Editing a nanobody against V-type ATP synthase subunit F

The target was V-type ATP synthase subunit F from Haploplasma modicum: MKNNESIVCLGHDENALLFNSSGIRGIVVKDRSKLLDEINLLIKNDIKIILISDNFKKEVEEVRNELNGVYPIFLLLPLDGISKDGVEQIRKDVERATGINLF

The starting nanobody, numbered sequentially along its chain, was: QVQLQESGGGLVQPGGSLRLSCAASGRTLNAVFSSWFRQAPGKEREFVAVAIDGGAQTFYADSVQGRFTVSRDDAKNTVYLQMNSLKPEDTAVYYCAITNFRSGSGLKTYWGQGTQVTVSA

The two are predicted to dock like this:
Amino acid sequence: MKNNESIVCLGHDENALLFNSSGIRGIVVKDRSKLLDEINLLIKNDIKIILISDNFKKEVEEVRNELNGVYPIFLLLPLDGISKDGVEQIRKDVERATGINLF
Amino acid sequence: QVQLQESGGGLVQPGGSLRLSCAASGRTLNAVFSSWFRQAPGKEREFVAVAIDGGAQTFYADSVQGRFTVSRDDAKNTVYLQMNSLKPEDTAVYYCAITNFRSGSGLKTYWGQGTQVTVSA
């Protein structure tokens, strides 16, 4: 399975790491004060889609208000309780809904 | 559990405008993706537009960029597609698709039945 360089998951706990088995880089951000730094790094690295824990909703809204372009697309997800099967299905649903090939 | 009904299609002259509506019923809409697709005769269904998280971000196919606008009205539980500067090539059946988080595992997509748009002199 190859990692898609254009999509990353930012999570508040280790559930984000489940995405690695589906070719989506998972990053755990336990220190909320560093979340914006992580997001800015992903933007500089030309990441197109950021899957992100809905625990970070306020921070995402702030970033969205300051975006000057289409990317990155933030997808707020309830990562608490997500399963490996749910992770695989999310990848397919994101590809379908955005028209973006993530393989 | 979510039922979608498109409306607003019809016959329009080139250069005209139409607004499509997609009303969700049965429960409050809580969509991650609110999307429009279209299918012309003899062609595969293709992506047109998506509104993400109630329209906080939007994304469009190149063929409609600048002419079409997707939006949501959460109070009315309705997704819209404003279509301006219509061309004969826009003739198709237009489908609404709503993707919600399904608790415990992942995302679920619901489809409408479609509404015909015909752009002809």

Every structure and binding outcome here came from computation, not from experiment.

1. S105A, in the nanobody's CDR3, was predicted to leave binding about the same. Serine had only grazed target I82, S83, G86 and V87, whereas alanine settled against I82. That small nonpolar contact brought no clear benefit, and the starting design stayed as the parent.

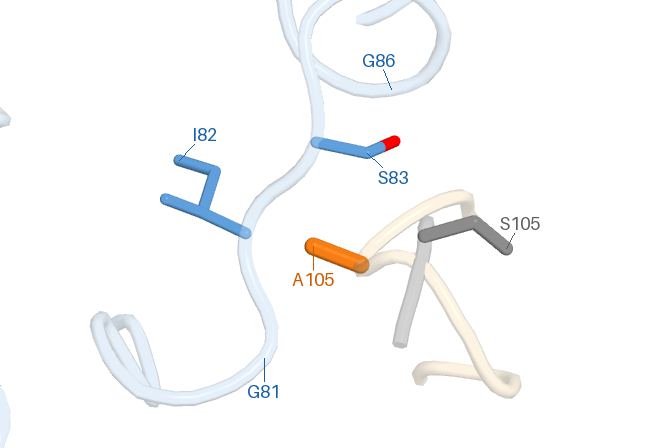
S105A near target G81, I82, S83 and G86, with the old side chain gray, the new one orange and target residues blue. These views use one predicted model apiece and draw its polar contacts as dashes; the text goes by what most predictions agree on, which may be fewer bonds.

2. A56V/G104S was expected to reduce affinity and was dropped. In the parent, A56 in CDR2 rested against target R64, and G104 in CDR3 brushed target G81 and S83. Both edits added bulk, but the complex could not be modelled reliably, and neither could be blamed individually.

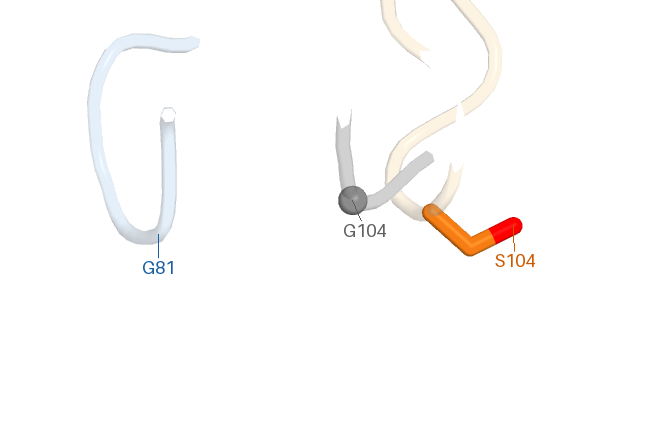
G104S beside target G81.

3. Q57E/S105G was predicted to impair binding, so the parent stood. Q57 in CDR2 had touched target R64 and I73 and hydrogen-bonded to R64 and the backbone of P72 and F74. Glutamate lacks the amide's donor group, while glycine could loosen CDR3. Either might have mattered, and no dependable pose emerged to distinguish them.

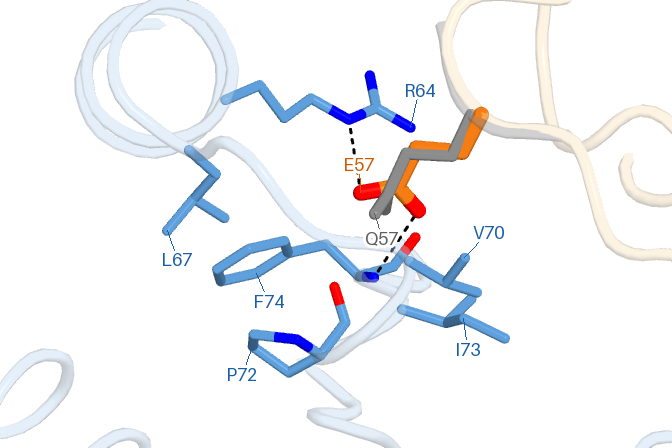
Q57E among target R64, P72, I73 and F74.

4. With D53N, affinity was expected to fall, and the edit was discarded. D53 in CDR2 had formed a salt bridge with target R64. Asparagine is nearly the same shape but neutral, which suggested that the charge mattered, although the variant's placement was too uncertain to confirm this.

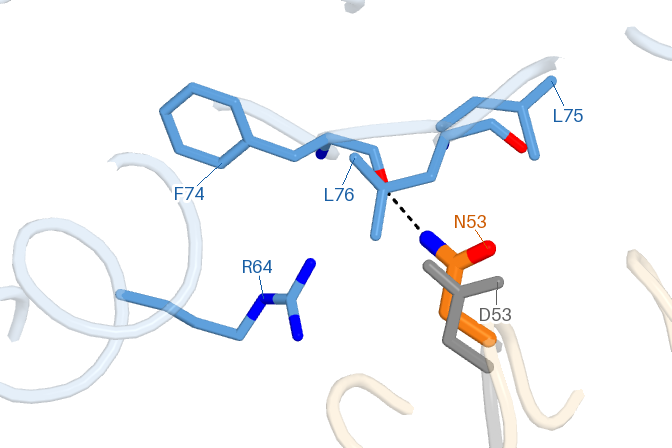
D53N with target R64, F74, L75 and L76.

5. Q57P was also predicted to impair binding and was not kept. Proline could not reproduce glutamine's side-chain hydrogen bonds to target R64 and the nearby backbone, and its ring might have strained CDR2. Both explanations were inferences, since the model found no convincing binding mode.

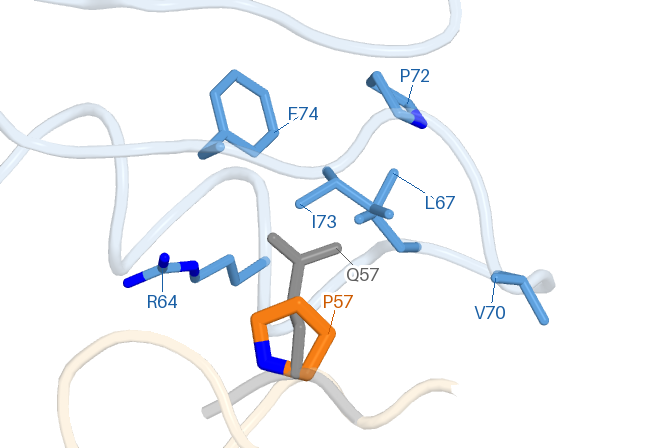
Q57P laid onto the earlier design's pose, near target R64, P72, I73 and F74.

6. S103R/G106S, both in CDR3, was expected to enhance affinity and became the parent. Position 103 had no steady target contact before or after, and position 106 still only skimmed target G86. The gains appeared between them: G104 made a backbone-to-backbone hydrogen bond with target S83, while S105 bonded to the backbone of target P78 and leaned on I82. The loop may have adopted a better-fitting shape, though neither edit could be credited alone.

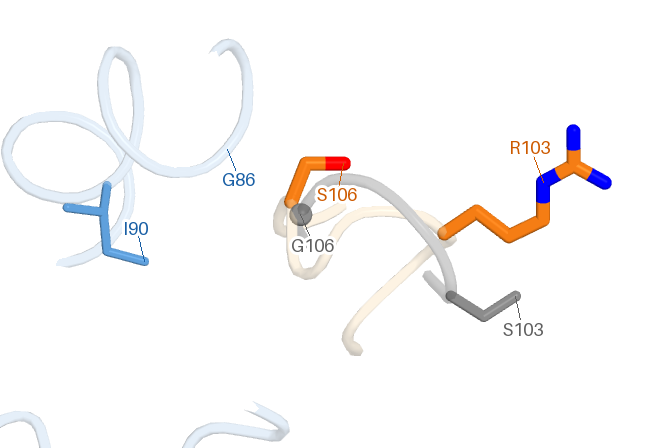
S103R/G106S with target G86 and I90.

7. For V50R/F59I, the prediction was a large loss of binding, and the parent was retained. In CDR2, V50 had met target T98, and F59 had covered target V70, Y71, I73 and I100. A long, charged arginine could have crowded the first site, and isoleucine offered less surface than the ring at the second. No credible pose was available to separate these effects.

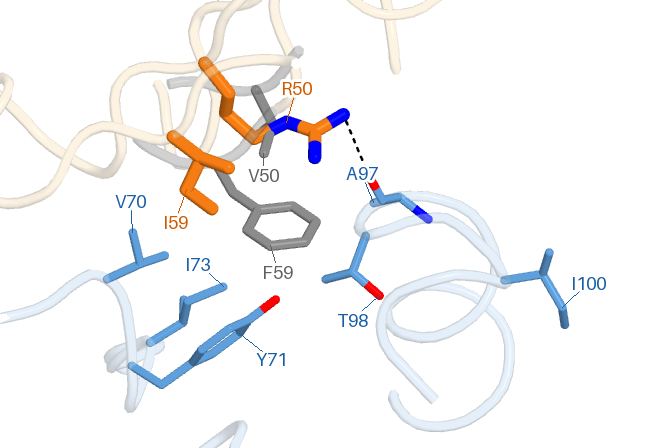
V50R/F59I amid target V70, Y71, I73, A97, T98 and I100.

8. R102V was predicted to improve binding and was carried forward. Neither arginine nor valine at this CDR3 position touched the target consistently, so the contacts did not explain the gain. An indirect effect on the loop's shape or charge was possible.

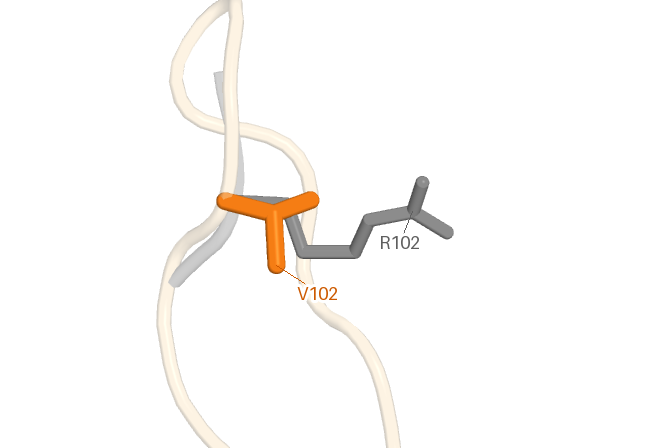
R102V, with no target residue close enough to be drawn.

9. A56V, this time alone, was expected to reduce affinity sharply and was rejected. Valine still lay against target R64, as alanine had, but the nanobody's V32 and F101 both lost contact with target L75. The larger side chain may have nudged the nanobody out of position, with consequences well beyond the edited site.

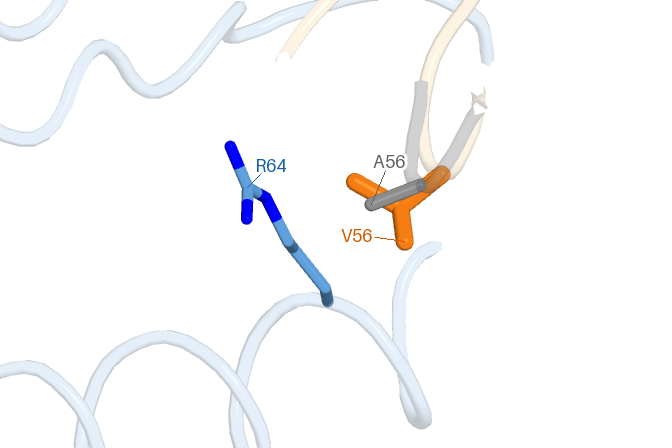
A56V next to target R64.

10. A56E was predicted to impair binding, leaving the parent in place. An acid beside target R64 might seem a natural match, yet glutamate merely pressed against the arginine without forming a salt bridge. Together with the valine result, this suggested that position 56 suited a small side chain.

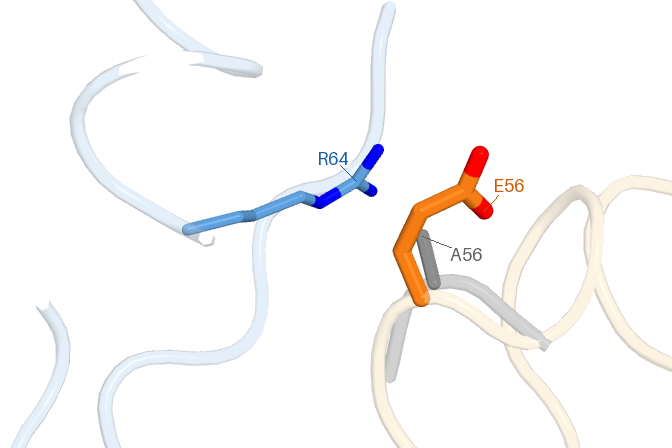
A56E next to target R64.

11. S35N, in CDR1, was expected to enhance affinity and gave the next parent. Asparagine preserved serine's hydrogen bond to the backbone of target A97 and also fitted against that residue. Nearby, the nanobody's V50 gained contact with A97, and its T109 and W111 with target R96. Its F33 lost touch with target T98, and its F101 with target L75. The trade apparently favored a snugger fit around the end of the target helix bearing R96 and A97.

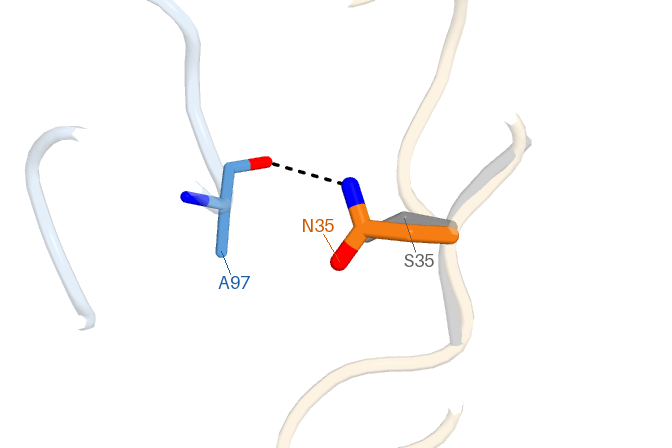
S35N at target A97.

12. A steep drop in affinity was expected for N35V, which was set aside. Valine's side chain cannot donate the hydrogen bond that both serine and asparagine had made to the backbone of target A97. That loss was a plausible cause, but the variant could not be positioned with confidence.

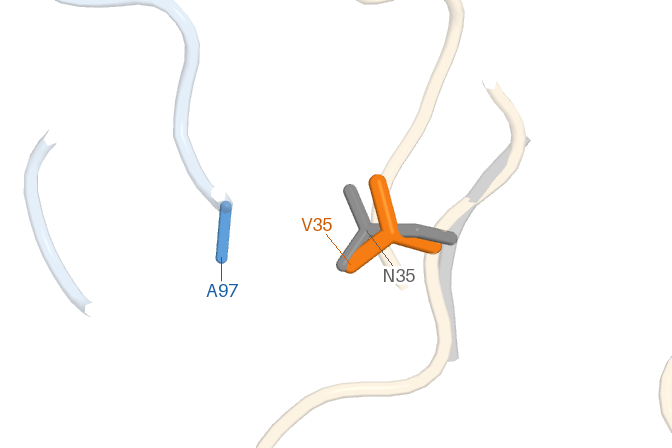
N35V at target A97.

13. I52V/D53N, both in CDR2, was predicted to impair binding severely and went no further. Valine kept isoleucine's contact with target I73. N53 gave up the salt bridge to target R64, instead bonding to the backbone of target F74 and touching L75. The nanobody's A56 also lost its contact with R64, and Q57 lost its hydrogen bond to it. This fitted the earlier D53N result, as though the charge held the loop around R64, although I52V might have contributed.

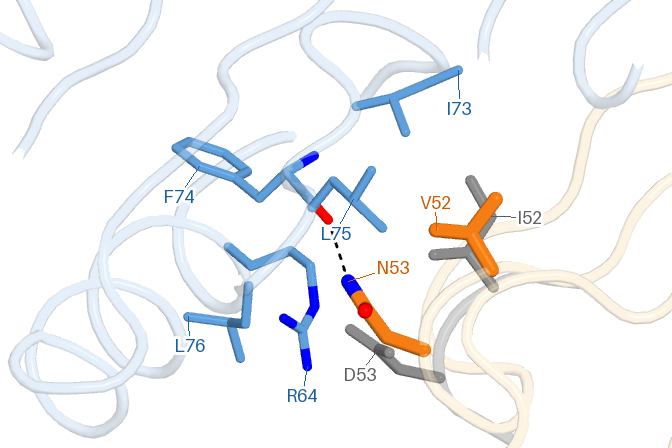
I52V/D53N with target R64, I73, F74 and L75.

14. V32K/D53Y was expected to reduce affinity greatly, and the parent was unchanged. V32 in CDR1 had rested on target L75, an unpromising neighbor for a charged lysine, and tyrosine could not replace the salt bridge from D53 to target R64. With two edits and no trustworthy pose, the cause remained unresolved.

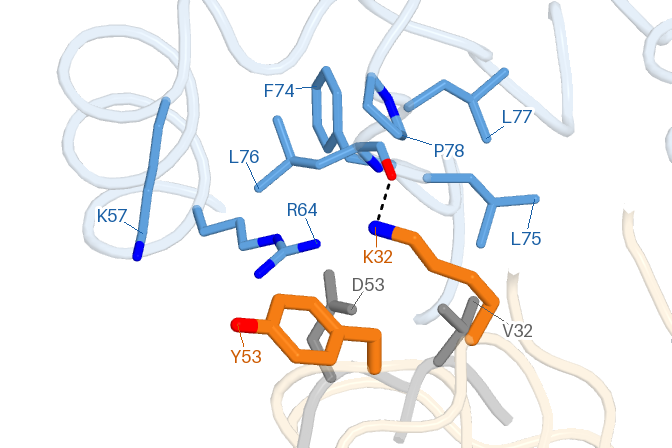
V32K/D53Y near target R64, F74, L75, L76, L77 and P78.

15. F101W, in CDR3, made little difference to predicted affinity and was not adopted. Tryptophan retained phenylalanine's contacts with target L77 and P78, reached I90 and hydrogen-bonded to the backbone of L76. The site evidently accommodated either ring, but extra contacts did not translate into a better design.

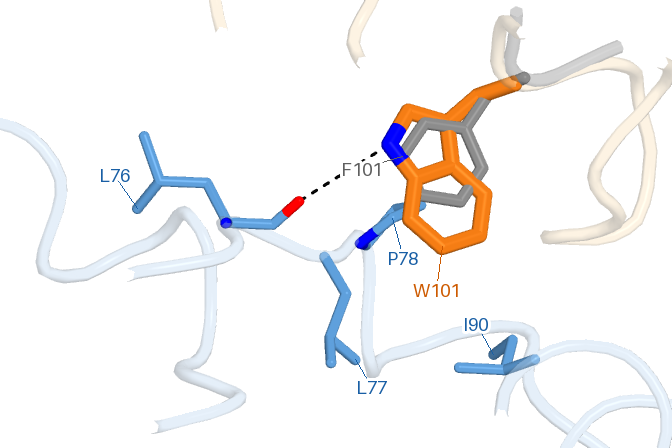
F101W among target L76, L77, P78 and I90.

16. V50M was predicted to impair binding heavily and was discarded. Valine had sat against target A97, and the methionine variant yielded no reliable complex. Methionine is nonpolar too, so its length was the likelier problem, a reading consistent with the earlier design containing V50R.

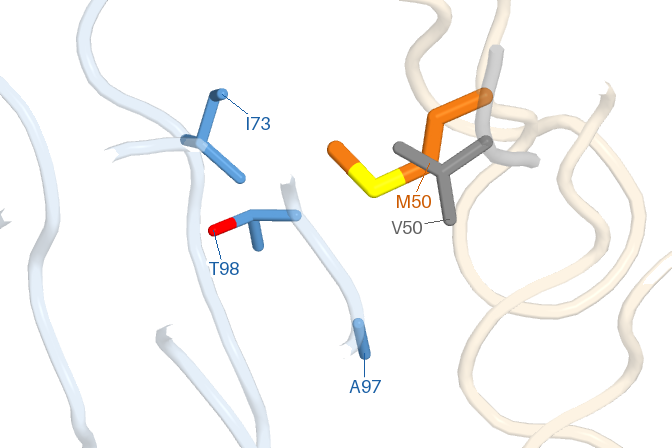
V50M near target I73, A97 and T98.

The best design was the one from paragraph 11, carrying S35N/R102V/S103R/G106S. It was predicted to bind far better than the starting nanobody, with moderate confidence in the modelled interface. Its sequence was: QVQLQESGGGLVQPGGSLRLSCAASGRTLNAVFSNWFRQAPGKEREFVAVAIDGGAQTFYADSVQGRFTVSRDDAKNTVYLQMNSLKPEDTAVYYCAITNFVRGSSLKTYWGQGTQVTVSA

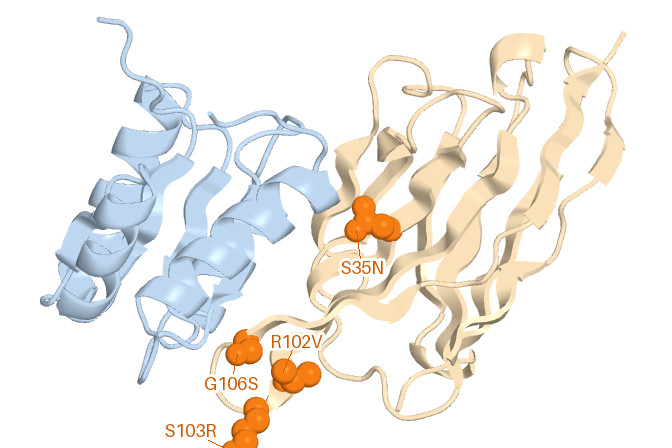
The whole final complex, with the target pale blue, the nanobody pale orange and side chains that differ from the start shown as orange spheres.

Around target R64, the predictions favored an acidic D53, a small A56 and the hydrogen-bonding amide of Q57 on the nanobody. At target A97, they favored a hydrogen-bond donor at nanobody position 35, with asparagine ahead of serine, and a compact valine at 50.

Much of the remaining interface was nonpolar. The nanobody's V32 and F33 met target L75, its I52 and F59 met the patch around target I73, and an aromatic at 101 covered target L77 and P78. Its F37, F47, L107, T109 and W111 lined the target's 90–99 stretch. Apart from 101, these positions were edited only in pairs or not at all, so their preferences were less certain. In CDR3, the predictions favored V102 and the R103/S106 pair, apparently for indirect reasons.

The changes to avoid, by these predictions, were removing the charge at 53, enlarging 50 or 56, placing proline at 57 and losing the hydrogen-bond donor at 35.